Student: The target is a phytanoyl-CoA dioxygenase family protein from Phenylobacterium sp.: MAAQCSFSAPDGLSRPRLLWSLPAILWHTDVPRAPQAGCPGVQVFTFLSPVGPGAGGTLVAAGSHRLLNDEGELRSKAIKARLRALPPFARLMDPAHPDRPAAPGPLGEADGVPIEVVELTGAPGDLLLMDMRALHTAAPNASAAPRLMMTWRFLGEG

The starting binder is a nanobody: QVQLVESGGGLVQAGGSLRLSCAASGRTEGILHAGWFRQAPGKEREFVAVVFLEGDDEDYAHSVKGRFTISRDNAKNTVYLQMNSLKPEDTAVYYCAVDEYGSGIINFQYWGQGTQVTVSS

Folding the sequences together gives this model.
Amino acid sequence: MAAQCSFSAPDGLSRPRLLWSLPAILWHTDVPRAPQAGCPGVQVFTFLSPVGPGAGGTLVAAGSHRLLNDEGELRSKAIKARLRALPPFARLMDPAHPDRPAAPGPLGEADGVPIEVVELTGAPGDLLLMDMRALHTAAPNASAAPRLMMTWRFLGEG
Amino acid sequence: QVQLVESGGGLVQAGGSLRLSCAASGRTEGILHAGWFRQAPGKEREFVAVVFLEGDDEDYAHSVKGRFTISRDNAKNTVYLQMNSLKPEDTAVYYCAVDEYGSGIINFQYWGQGTQVTVSS
Repeated sequence: MAAQCSFSAPDGLSRPRLLWSLPAILWHTDVPRAPQAGCPGVQVFTFLSPVGPGAGGTLVAAGSHRLLNDEGELRSKAIKARLRALPPFARLMDPAHPDRPAAPGPLGEADGVPIEVVELTGAPGDLLLMDMRALHTAAPNASAAPRLMMTWRFLGEG
Repeated sequence: QVQLVESGGGLVQAGGSLRLSCAASGRTEGILHAGWFRQAPGKEREFVAVVFLEGDDEDYAHSVKGRFTISRDNAKNTVYLQMNSLKPEDTAVYYCAVDEYGSGIINFQYWGQGTQVTVSS
């Protein structure tokens, strides 16, 4: 198991406030290549500084991991290809989609699973656990302060 | 400590191609993401392309999708950007960057010195 530190400074530090927007790109998973089913592991996040809405916390498509419980390929590229065929993810990942959401929140259902974009926020010392199959992306830091987080990955034993 | 060295920049006519290289050295074991950014004079640095090393996946800015391809050679700890169908608006200093956590688009932890790409019309 490995522990890593993560830092994000405010974008455009010398400029007026960056407008926050919901990213259409960089959605991915970090599951190591292996044939497996079920949860390959968890990623733990903790905050070293306060991280509020719009302050660069990770965005997670909550529920996306539940669509990946079959024996299908868990590599990010293959996962994204499967998910783009489903309306919530088609809207999320196409910046020109007319019904694309502008902010975190519910995206609707995919195969009976509610999907929601969640921005990771918290206070120093809070812990968040994420299934490593969950689709996630980086978000802009539109706040005036740097975002400081630590993360660990705990892989399932093979 | 990760050190990044870009190469492959230069002057090229519109419609031409260039291939940028980014060689990583030092403590590279924890790198999860590697990417390319660019900055034209008087403009903000902007995202160009990223490879997600554990997911074997990539993504691109809309303005370069279909023309640029990011790739990697893990044995050489090197990331490449193949740039085809170049346009004058692609003129910029191109920076390689890596991130150990995927923590933010704009805050990759380690950056190279940059390589100039100039596209003449």

Where do they meet?

Tutor: Numbering runs sequentially along each chain, without an antibody scheme. The site includes a target loop carrying I25, L26 and H28, a basic stretch with R75, K77 and K80, and a region around R147, M149 and R153. All structures and binding changes here are computed predictions, not measurements.

Student: The first candidate has Y101→R and G102→I in the binder's CDR3. Y101 rests against target Q4 and S6, while G102 has no stable partner.

Tutor: The pair is predicted to diminish binding. No reliable pose emerges, but arginine may be unwelcome near target R153.

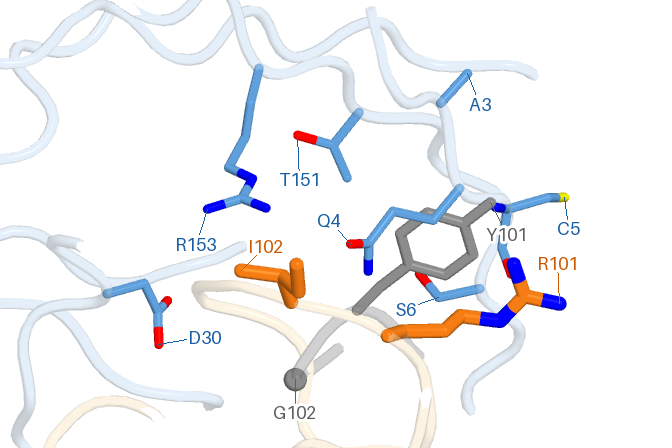
Y101→R and G102→I near target Q4, S6 and R153, with old side chains gray, new ones orange and target residues blue. Each close-up shows one of several predicted models, with close polar atoms joined by dashes; the text goes by what most predictions agree on, which may be fewer bonds.

Student: What about L32→R in CDR1 and D57→S in CDR2? L32 touches target R153, and D57 hydrogen-bonds to target S76 and forms a salt bridge with K80.

Tutor: The modelled interaction gets weaker, and the placement is uncertain. Adding a positive charge and removing a negative one plausibly both clash with this basic surface.

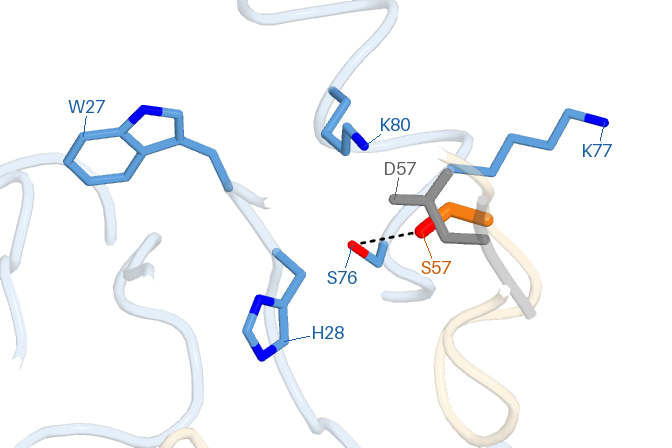
D57→S beside target S76, K77 and K80.

Student: D57→E keeps the charge facing target K80. It comes with G102→H at the unengaged glycine.

Tutor: The calculation strongly disfavors this candidate and finds no dependable pose. Aspartate's shorter reach may matter, though the histidine could also be responsible.

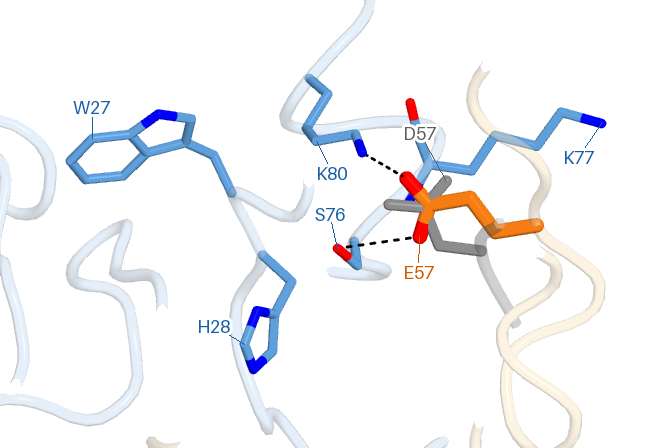
D57→E near target S76, K77 and K80.

Student: Next come D57→H and D59→M in CDR2. Both aspartates pair with target K80, and D59 also lies against I25 and L26, hydrogen-bonding to the L26 backbone.

Tutor: These are predicted to be very harmful. The geometry is unresolved, but K80 probably loses its acidic partners.

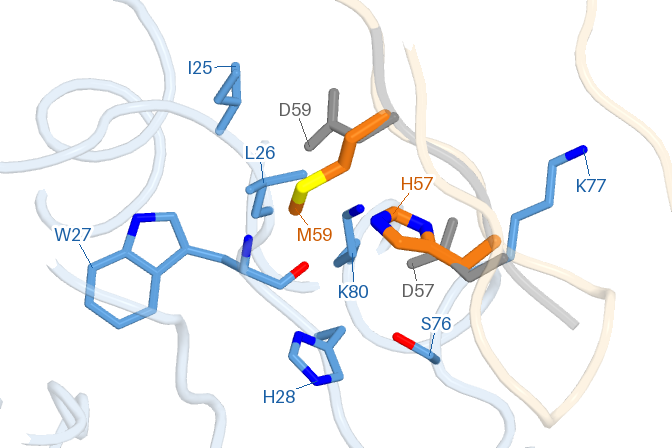
D57→H and D59→M laid onto the parent's pose, near target I25, L26 and K80.

Student: And F52→T in CDR2 with I105→L in CDR3? Both original residues touch target L26, and F52 also meets H28.

Tutor: Predicted binding falls. L105 reaches target I25 and L26, but T52 makes no lasting contact. The pose shifts, parting the binder's framework F47 from L26 and its E44 from R15. Threonine is probably too small to replace the ring.

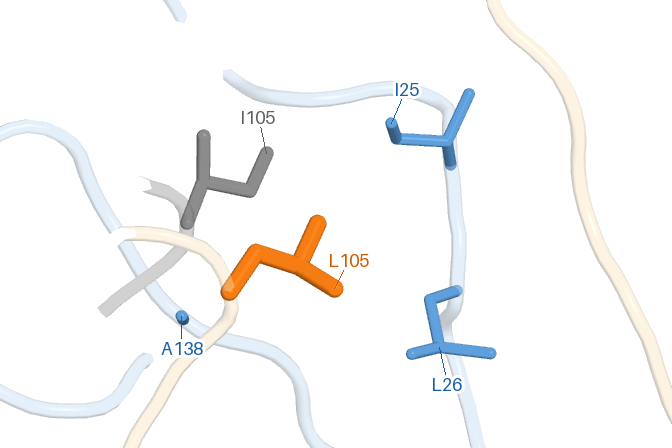
I105→L near target I25, L26 and A138.

Student: E58→D shortens the CDR2 residue paired with target K77, while D59→N neutralizes a partner of K80.

Tutor: The modelled interaction gets much weaker, with no trustworthy pose. Asparagine can hydrogen-bond but cannot form a salt bridge, which may be the cost.

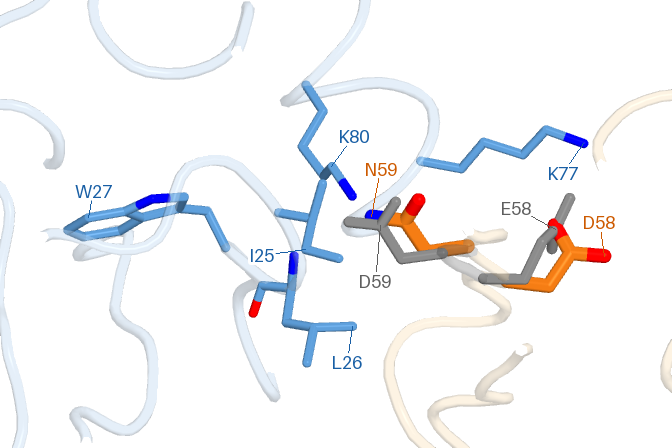
E58→D and D59→N near target L26, K77 and K80.

Student: How about L32→A, trimming the contact with target R153, and D56→S, replacing CDR2's salt-bridge partner for target R75?

Tutor: The calculation disfavors them and cannot place the binder with confidence. Lost nonpolar contact or lost charge could explain it.

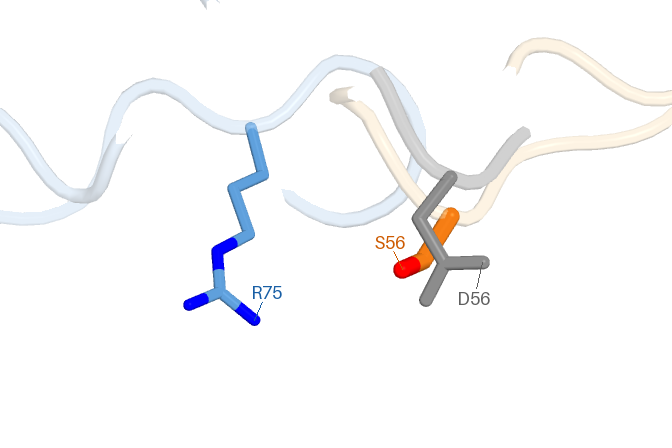
D56→S beside target R75.

Student: Now D57→Y, at target S76 and K80, joins S103→P in CDR3. The S103 backbone hydrogen-bonds to target R147.

Tutor: This is predicted to diminish binding sharply. The pose is doubtful, but tyrosine lacks the charge, and proline restricts the backbone and removes its amide hydrogen. Either might be costly.

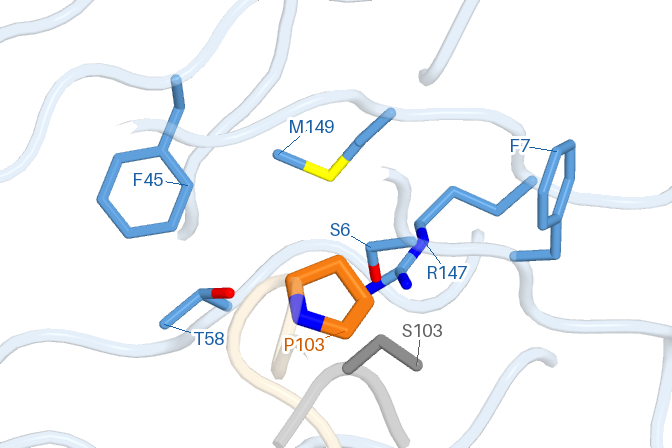
S103→P laid onto the parent's pose, near target S6, R147 and M149.

Student: D56→Y and D59→T replace acids paired with target R75 and K80, respectively.

Tutor: They are predicted to be harmful, and no clear arrangement emerges. Again, the basic stretch likely needs negative partners.

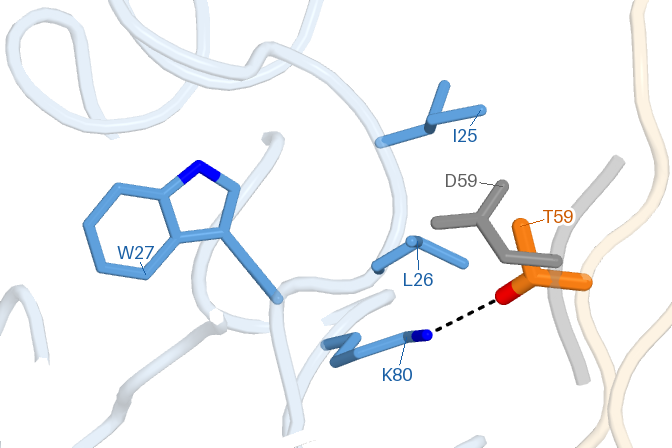
D59→T near target I25, L26 and K80.

Student: What do G102→L and I106→D do in CDR3? The glycine has no regular contact, and I106 leans on target D11.

Tutor: Together they are predicted to boost binding, so this candidate becomes the parent. L102 nestles against target L26, T137 and A138, and D106 takes over the R15 salt bridge from binder E44. Binder Y101 also gains contact with target M149. Filling space and matching charge may both contribute.

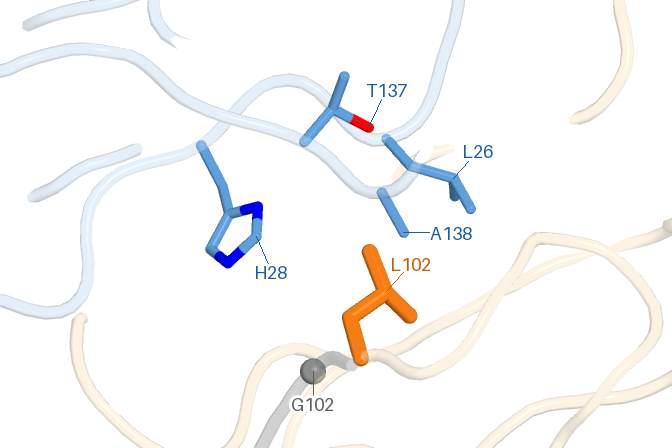
G102→L among target L26, H28, T137 and A138.

Student: From that parent, V50→Q in CDR2 comes with I105→M. V50 touches target L26, and I105 now touches both I25 and L26.

Tutor: The modelled interaction gets far weaker, without a settled pose. A polar amide probably suits this greasy patch poorly, though methionine's effect cannot be separated.

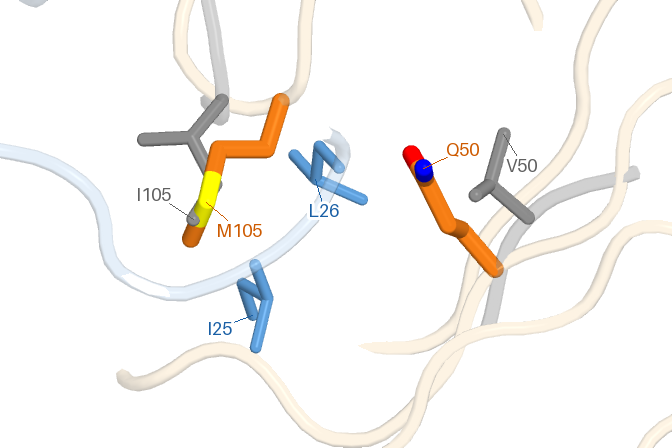
V50→Q and I105→M beside target I25 and L26.

Student: Then L32→V and F52→Y? L32 sits against target Q4 and R153, and F52 against L26 and H28.

Tutor: Although chemically modest, they are strongly disfavored by the calculation. The placement is unreliable, so contacts offer no explanation.

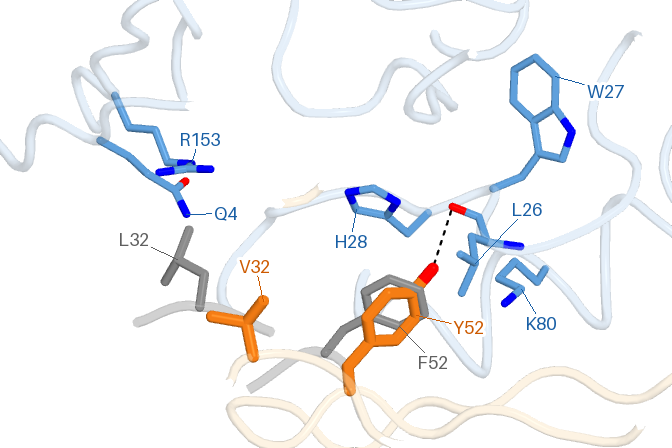
L32→V and F52→Y near target Q4, L26, H28 and R153.

Student: E54→G in CDR2 removes the acid paired with target R153. E100→Q in CDR3 changes a residue that only grazes target Q4 and C5.

Tutor: The predicted loss of binding is large. G54 merely brushes target V31 and P32, Q100 skims Q4, and binder Y101 loses target S6, M149 and T151. Position 54 may need a polar side chain, or CDR3 may be disturbed.

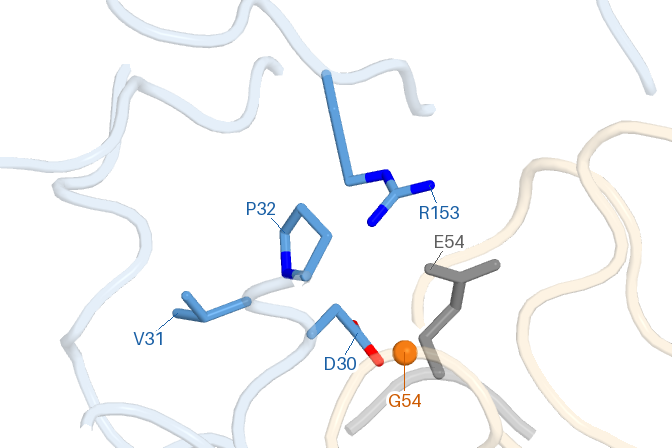
E54→G near target D30, V31, P32 and R153.

Student: What about H33→Q in CDR1 with E58→Y? H33 now only lightly meets target H28 and D30, and E58 pairs with K77.

Tutor: They are predicted to be very harmful. With no credible pose the cause is unclear, though tyrosine's bulk may fit poorly by K77.

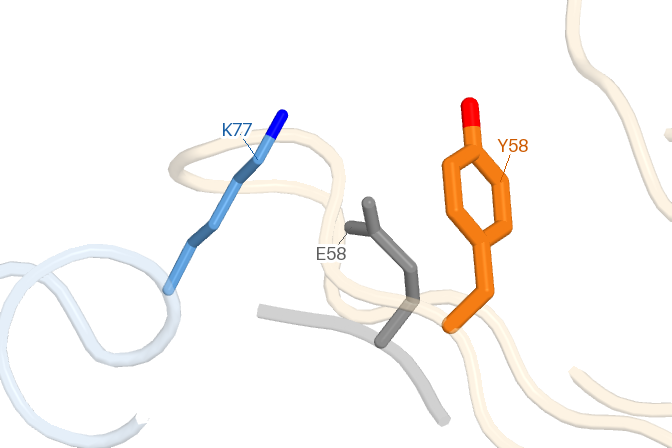
E58→Y beside target K77.

Student: Next are E54→N and S103→D. E54 pairs with target R153, while S103 in this parent hydrogen-bonds with F7 and S8.

Tutor: The modelled interaction gets stronger, and both mutations pass into the new parent. D103 forms a salt bridge with target R147, hydrogen-bonds to S6 and touches M149. N54 hydrogen-bonds to the target's D30 backbone and, through its own backbone, to R75. The pose shifts, and binder E58 releases target K77. The new charge pair may help, and the E54 and E58 salt bridges appear dispensable here.

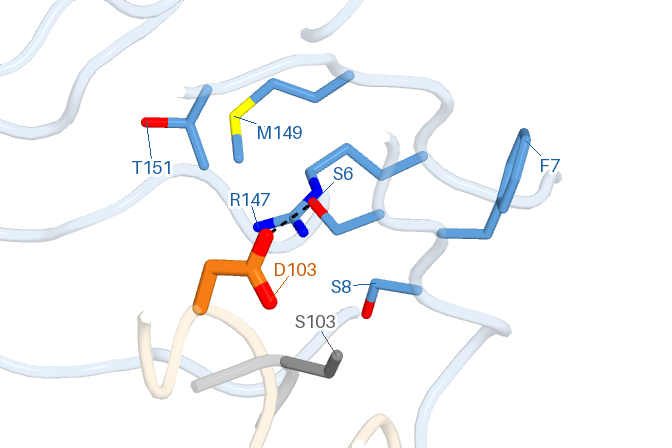
S103→D near target S6, R147 and M149.

Student: How do L32→F and Y101→E fare? L32 now touches target D30. Y101 lies against target Q4, Q43, T151, W152 and R153, and hydrogen-bonds to the A2 backbone.

Tutor: The calculation disfavors them, so the parent stays. F32 touches target D30 and R153, and E101 pairs with R153. But the ring's broad contact disappears, and the pose moves, breaking hydrogen bonds from binder N54 and G55. A salt bridge seems a poor substitute for that ring.

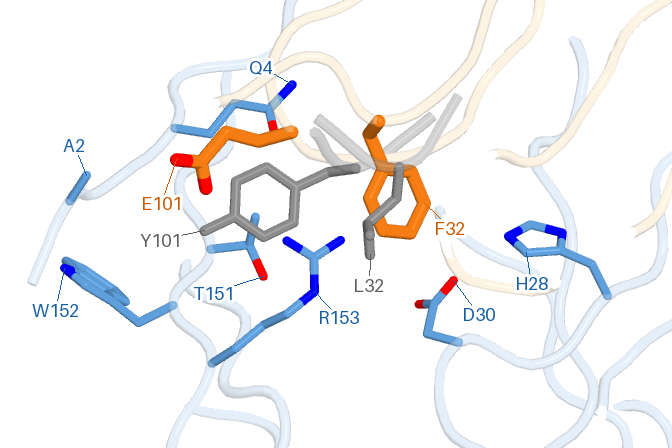
L32→F and Y101→E near target D30, T151, W152 and R153.

Student: And Y101→F with G104→S? The first removes the hydroxyl from that same ring, and the second changes a CDR3 glycine that hardly reaches target A138.

Tutor: They are predicted to be helpful and are kept. F101 retains target Q43, T151, W152 and R153 and adds S8, without the A2 hydrogen bond. S104 only brushes target L13, S14 and A138. The ring seems to matter more than its hydroxyl, though serine might contribute by restraining the loop.

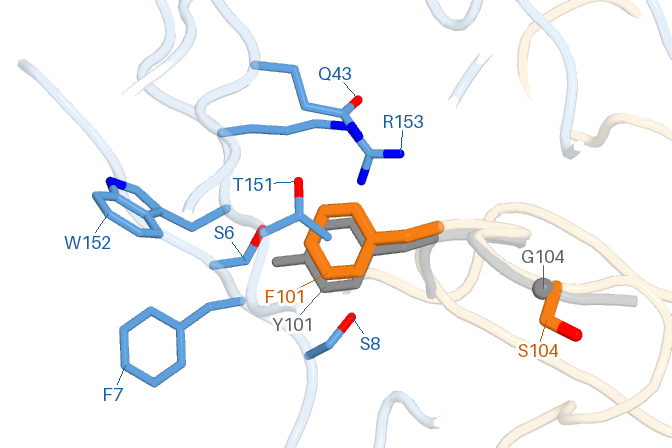
Y101→F and G104→S near target S8, Q43, T151, W152 and R153.

Student: Which design comes out best overall?

Tutor: That last candidate, carrying E54→N, Y101→F, G102→L, S103→D, G104→S and I106→D. Its predicted binding is far better than the starting design's, and its modelled interface is moderately confident.

Its sequence is: QVQLVESGGGLVQAGGSLRLSCAASGRTEGILHAGWFRQAPGKEREFVAVVFLNGDDEDYAHSVKGRFTISRDNAKNTVYLQMNSLKPEDTAVYYCAVDEFLDSIDNFQYWGQGTQVTVSS

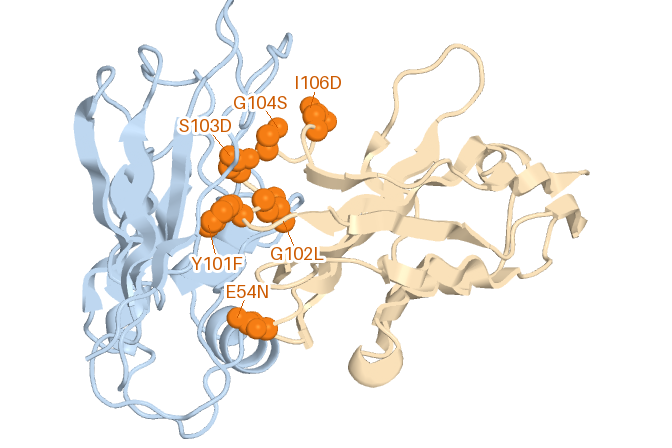
The whole final complex, with the target pale blue, the binder pale orange and side chains that differ from the start as orange spheres.

Student: So what does this target want from a binder?

Tutor: The predictions favor nonpolar contact flanked by well-placed acids. Binder F47, V50, F52 and I105 cover target L26, L32 meets D30 and R153, and an aromatic ring at binder position 101 lies against T151, W152 and R153. Binder D57 and D59 hold target K80, D103 pairs with R147, and D106 finds an arginine, R17 in the final model. Binder H33 and N54 hydrogen-bond to target D30. Leucine at binder position 102 arrives with a predicted gain, though its contacts do not persist.

The predictions argue against replacing binder D57 or D59, putting polar groups against target L26, trading the ring at 101 for a charge, or adding arginine near target R153. Since every candidate pairs mutations, each single-position preference remains an inference.